Researcher: The target is archaeal translation initiation factor 1A 2: MANYRSTIRHRNSGSRKSVSGDTHEVTRVRTPQKDRNEVLATVLNLLGSKRVTLQCMDGVVRMGRIPGSKKKRMWIREGDIVIANPWEIQDSKADVTWKYTRPQVEWLERKGYLN

The starting antibody Fv, numbered sequentially along each chain, is: VH: EVQLVQSGAEVKKPGASVKVSCKASGYTFIDHLMHWVRQAPGQGLEWIGGIQIREDPSFYRRKFQGRVTMTADTSTSTVYMELSSLRSEDTAVYYCARADSDLGSAFDYWGQGTLVTVSS VL: DVQVTQSPSSLSASVGDRVTITCRSSQSLVEFFGDEMLSWYLHKPGKAPQLLIYEASNRLSGVPDRFSGSGSGTDFTLTISSLQPEDFATYYCQQYLKSPVTFGQGTKVEIK

Modeller: Every structure here is computed, so each effect on binding is a prediction, not a measurement.

Researcher: The first round pairs F32W and D35W in the binder's light chain (LC). Is that predicted to be beneficial, detrimental or neutral?

Modeller: Strongly detrimental, so the starting design remains the current lead. LC Phe32 rests against target Lys50, Arg51, Arg65 and Trp87, while LC Asp35 forms a salt bridge with target Lys93. The variant cannot be placed reliably. Crowding or the lost charge could be responsible, but the two mutations cannot be separated.

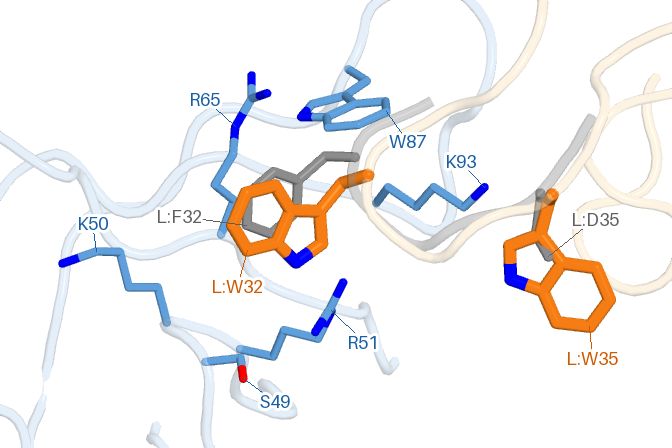
LC F32W and D35W are overlaid on the earlier pose, with old side chains gray, new ones orange, and target residues including Arg51, Trp87 and Lys93 blue. Only one of the repeated predictions is pictured each time, with dashes for its possible hydrogen bonds; the text counts only contacts that most of the models share.

Researcher: Does G104Y in the heavy chain (HC) leave less predicted affinity than the current lead has?

Modeller: Yes, far less. HC Gly104, in CDR-H3, only grazes target Gln90, and the tyrosine variant has no dependable pose. There may be no room for a ring, or the loop may need glycine's flexibility.

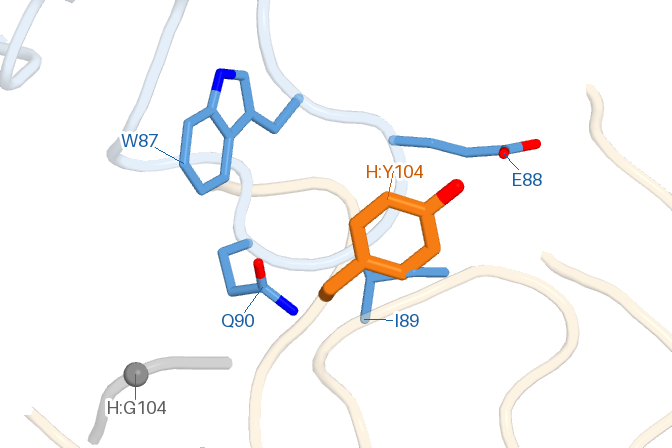
HC G104Y is overlaid on the earlier pose beside target Trp87, Glu88, Ile89 and Gln90.

Researcher: Is HC R54L with LC S99M expected to outperform the current lead at binding?

Modeller: No, it underperforms badly. HC Arg54, in CDR-H2, lies against target Asp58 and hydrogen-bonds to its backbone, while LC Ser99, in CDR-L3, brushes target Glu88 and Ile89. The new contacts are too uncertain to describe. Leucine's side chain cannot make that hydrogen bond, though the larger methionine could also contribute.

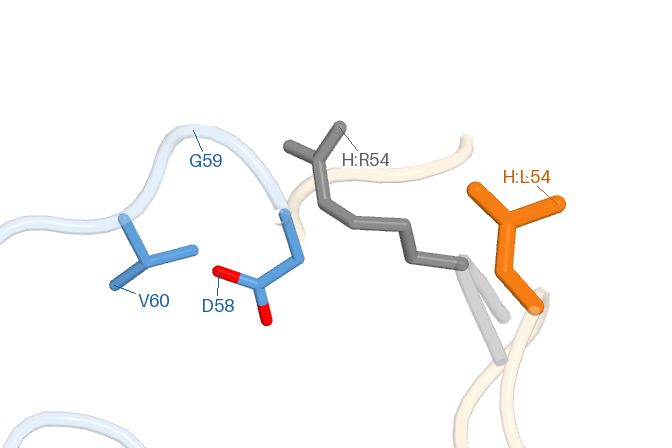
HC R54L is overlaid on the earlier pose near target Asp58, Gly59 and Val60.

Researcher: Is the HC E55R variant predicted to bind less or more avidly than the current lead?

Modeller: More avidly, and it becomes the current lead. HC Glu55 makes only marginal contact with target Lys34 and Asp58. Arginine forms a salt bridge with target Asp58, hydrogen-bonds to Asn37 and leans on Pro86. HC Gln52 also gains a hydrogen bond to target Asp91. Facing an acidic residue with a positive charge seems to outweigh the like charge of nearby target Arg62.

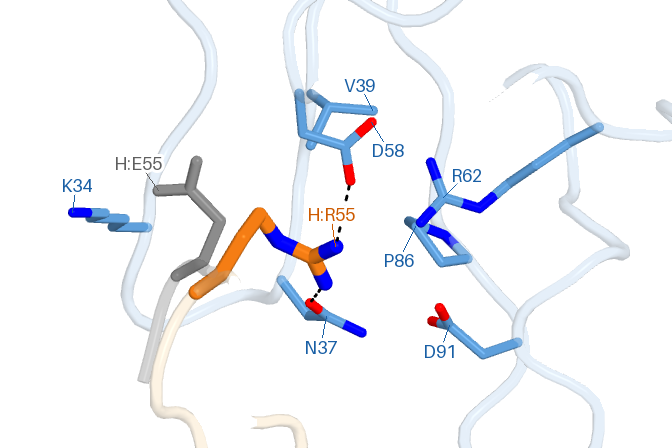
HC E55R is shown with target Asn37, Asp58, Arg62 and Pro86.

Researcher: Following HC P57R, how does modelled binding compare with the current lead?

Modeller: It is better, and the mutation is kept. HC Pro57, also in CDR-H2, hardly reaches target Asn37, whereas arginine sits against it and hydrogen-bonds to the backbone of target Asp35. HC Gln52 switches its hydrogen bonding from target Asp91 to Asn37 and the Trp87 backbone, and HC Leu33 replaces HC Phe59 against target Ile89. Longer reach or a freer backbone may explain the gain.

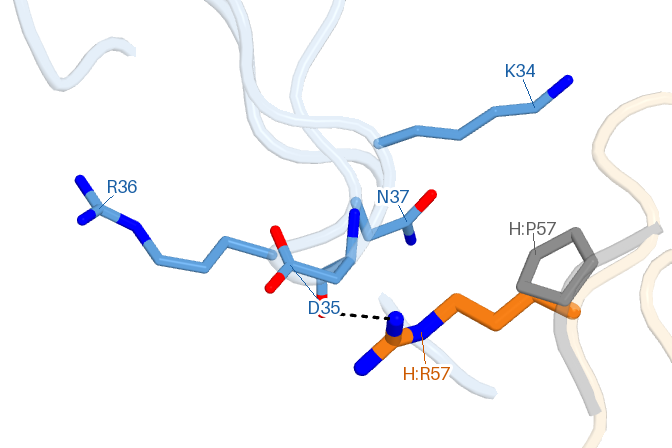
HC P57R is shown with target Lys34, Asp35, Arg36 and Asn37.

Researcher: Which label fits the prediction for HC R57F with LC Y96L: beneficial, detrimental or neutral?

Modeller: Beneficial, and both carry forward. HC Phe57 stays against target Asn37 but gives up the bond to Asp35. LC Leu96, in CDR-L3, keeps its backbone hydrogen bond to target Gln90 and adds contact with Ile89. HC Arg55 also meets target Val39. Better hydrophobic packing is plausible, but neither mutation earns the credit alone.

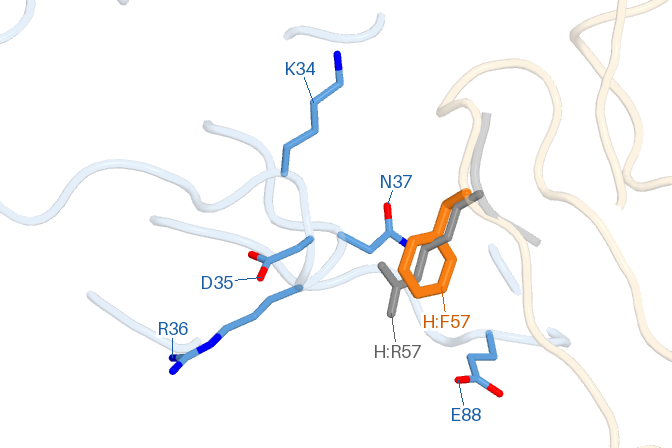
HC R57F is shown with target Asp35, Asn37 and Glu88.

Researcher: Does the LC E31D variant retain less computed affinity than the current lead?

Modeller: No, about the same, so the lead stands. The shorter acid in CDR-L1 still touches target Trp87 and keeps the salt bridge with Lys93, which may be what matters here. Packing against target Lys93 disappears, as do contacts from HC Ser105 and LC Leu96 to target Gln90, at no evident cost.

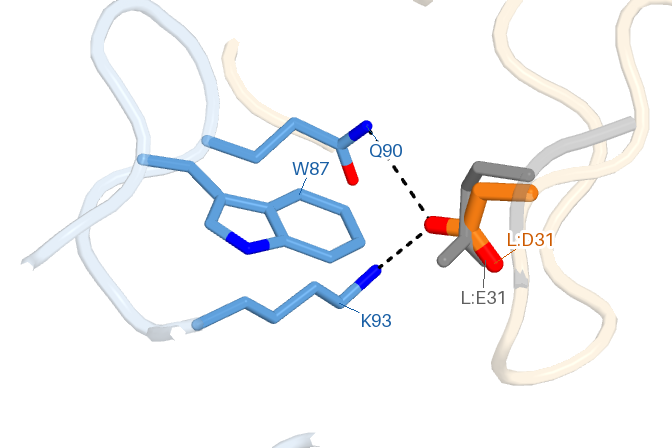
LC E31D is shown with target Trp87, Gln90 and Lys93.

Researcher: Does HC S101Q outperform the current lead in predicted binding?

Modeller: No, they perform alike, and serine stays. HC Ser101, in CDR-H3, skims target Asp91 and Ser92, while glutamine settles against the latter. HC Gln52 gains contact with target Asp91 and HC Phe59 with target Ile89, but HC Ser105 loses its packing against target Gln90. These shifts appear to bring no net benefit.

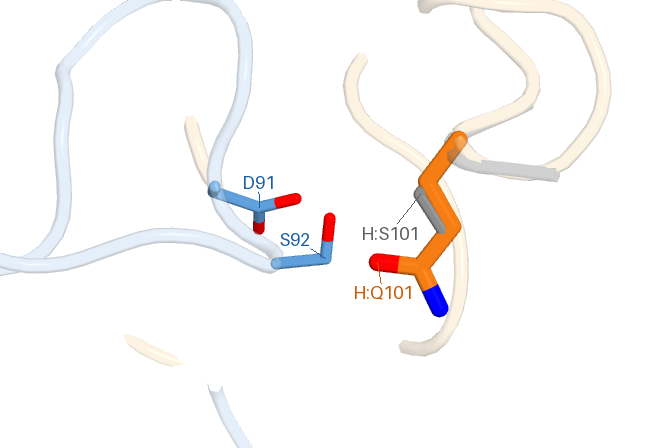
HC S101Q is shown with target Asp91 and Ser92.

Researcher: With HC R55Y, is binding expected to be less or more avid?

Modeller: Far less avid than for the current lead. There, HC Arg55 hydrogen-bonds to target Asn37 and the Glu38 backbone, touches Val39 and forms the Asp58 salt bridge. Tyrosine engages only target Asp58, through packing and a hydrogen bond. Neighbouring HC Arg54 also loses its hold on target Val60 and the Asp58 backbone, and sits near the like charge of Arg62. A neutral ring apparently cannot sustain this network.

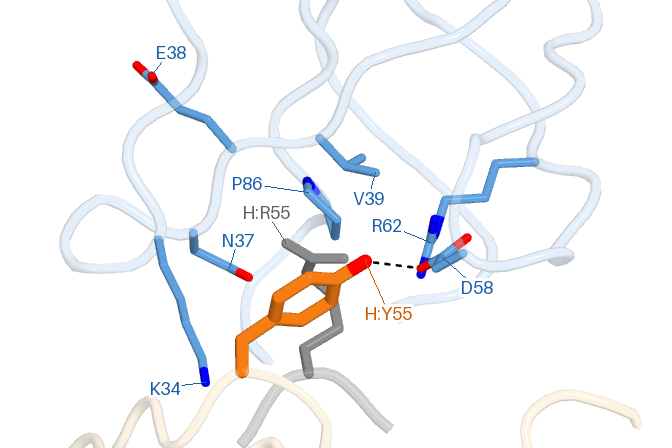
HC R55Y is shown with target Asn37, Glu38, Val39, Asp58 and Arg62.

Researcher: After HC F57R and LC M37H together, how does the binder compare with the current lead?

Modeller: It is predicted to bind worse. HC Arg57 keeps the contact with target Asn37 and adds a salt bridge to Glu88. In CDR-L1, LC His37 lies against target Gln90 as methionine does, adding hydrogen bonds to it and Lys93. However, HC Gln52 loses its bonds to target Asn37 and Trp87, and HC Leu33 leaves target Ile89. The new polar contacts may not repay those losses and the cost of shedding water, though this round isolates neither mutation.

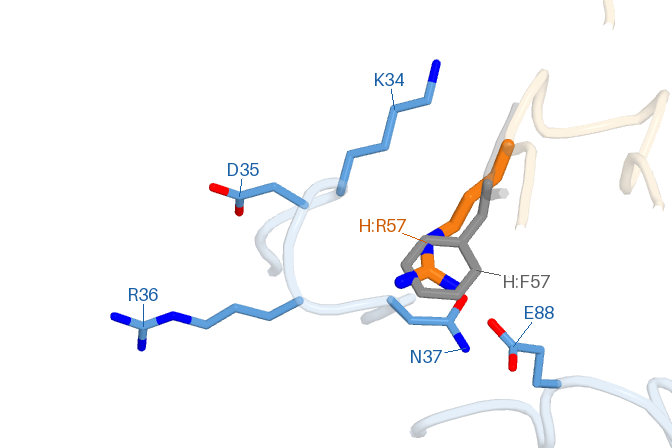
HC F57R is shown with target Asp35, Asn37 and Glu88.

Researcher: Is LC F32N beneficial, detrimental or neutral for computed binding?

Modeller: Detrimental. In the current lead, LC Phe32 lies against target Lys50, Arg51 and Arg65. Asparagine contacts target Arg65 and Trp87 instead, and HC Ser105 slips off target Gln90. A phenyl ring probably covers the long stems of those basic side chains better than a small amide can.

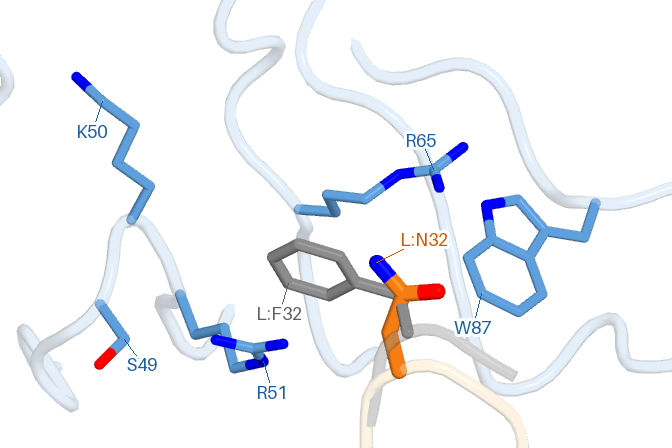
LC F32N is shown with target Lys50, Arg51, Arg65 and Trp87.

Researcher: Does HC S101T hold less predicted affinity than the current lead?

Modeller: No, roughly the same, and it is not adopted. Threonine firms up serine's faint contact with target Ser92, and HC Gln52 reaches target Asp91. As with glutamine, extra contact here seems to count for little.

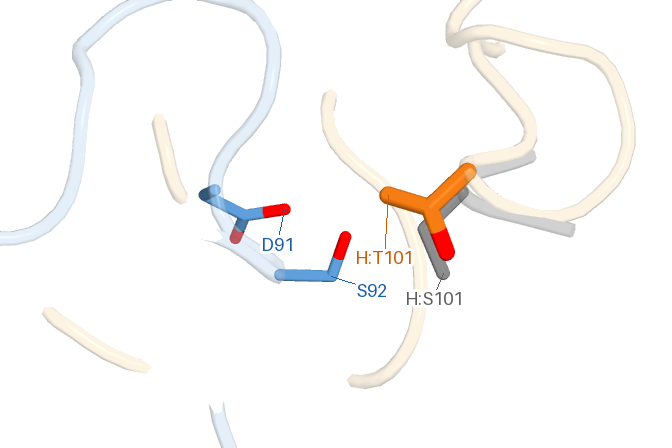
HC S101T is shown with target Asp91 and Ser92.

Researcher: Is LC M37V modelled to outperform the current lead?

Modeller: No, they perform alike, so methionine stays. Either side chain rests against target Gln90, suggesting that a smaller nonpolar group suffices. HC Ser105 trades packing for a hydrogen bond to that glutamine, and the HC Gly104 backbone bonds to it too. HC Phe59 takes over from HC Leu33 at target Ile89.

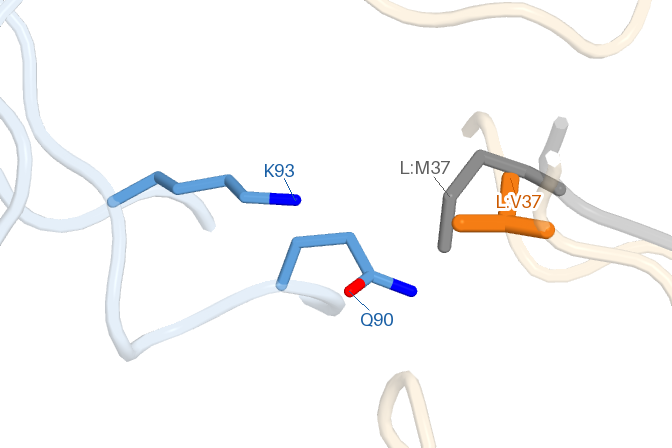
LC M37V is shown with target Gln90 and Lys93.

Researcher: Should HC R55Q with HC S101R be expected to bind less or more avidly than the current lead?

Modeller: Less avidly. HC Gln55 holds on to target Asn37 but lacks arginine's contacts with Glu38, Val39 and Asp58. HC Arg101 turns serine's light touch into packing against target Asp91 and Ser92, with a salt bridge to the former, while LC Phe32 loses target Lys50. The missing salt bridge to target Asp58 is a likely cause, consistent with the tyrosine round, but the pairing leaves that unproven.

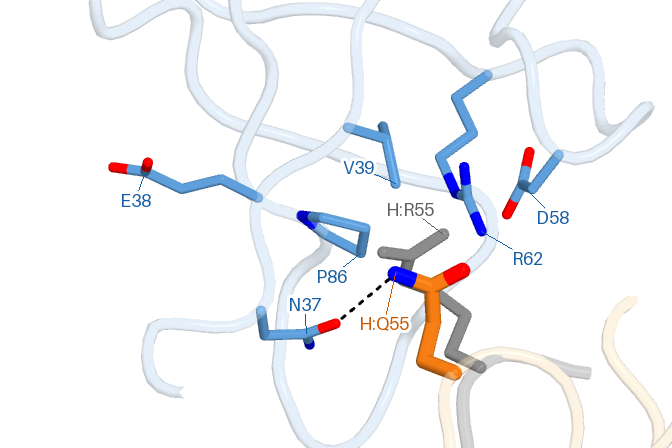
HC R55Q is shown with target Asn37, Glu38, Val39 and Asp58.

Researcher: Which design ranks best overall?

Modeller: The one carrying HC E55R, HC P57F and LC Y96L. It is predicted to bind far better than the start, with a confidently modelled interface. Its sequence is: VH: EVQLVQSGAEVKKPGASVKVSCKASGYTFIDHLMHWVRQAPGQGLEWIGGIQIRRDFSFYRRKFQGRVTMTADTSTSTVYMELSSLRSEDTAVYYCARADSDLGSAFDYWGQGTLVTVSS VL: DVQVTQSPSSLSASVGDRVTITCRSSQSLVEFFGDEMLSWYLHKPGKAPQLLIYEASNRLSGVPDRFSGSGSGTDFTLTISSLQPEDFATYYCQQLLKSPVTFGQGTKVEIK

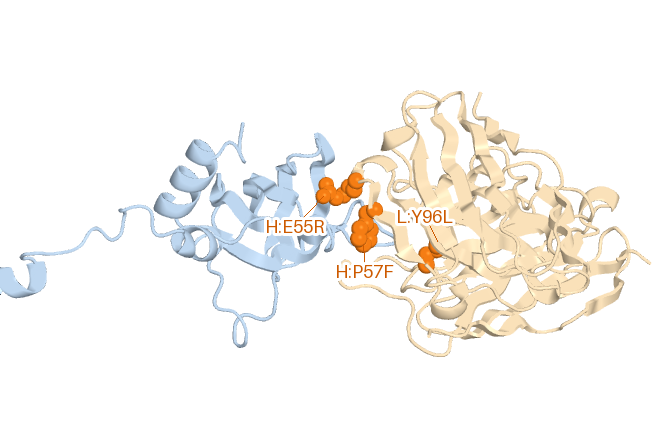
The final complex shows the target in pale blue and the binder in pale orange, with side chains that differ from the start as orange spheres.

Researcher: What does this target want from a binder?

Modeller: The predictions favor positive charge facing target Asp58, most clearly HC Arg55, with HC Arg54 alongside. HC Gln52 and HC Phe57 engage target Asn37, although the phenylalanine's advantage appears only together with LC Leu96. In CDR-L1, the aromatic rings of LC Phe32 and Phe33 cover the patch around target Arg51 and Arg65, while acids at LC 31 and 35 pair with target Lys93. The target loop bearing Ile89 and Gln90 takes nonpolar contacts from HC Leu33 and LC Met37, Leu96 and Val101, plus a backbone-directed hydrogen bond from HC Ser105.

There is predicted latitude for aspartate at LC 31, valine at LC 37, and glutamine or threonine at HC 101. The models argue against giving up arginine at HC 55, putting a small polar residue at LC 32, or placing a bulky ring at HC 104. They also disfavor paired tryptophans at LC 32 and 35, HC R54L with LC S99M, and combinations that add polar contacts while disrupting the CDR-H2 network.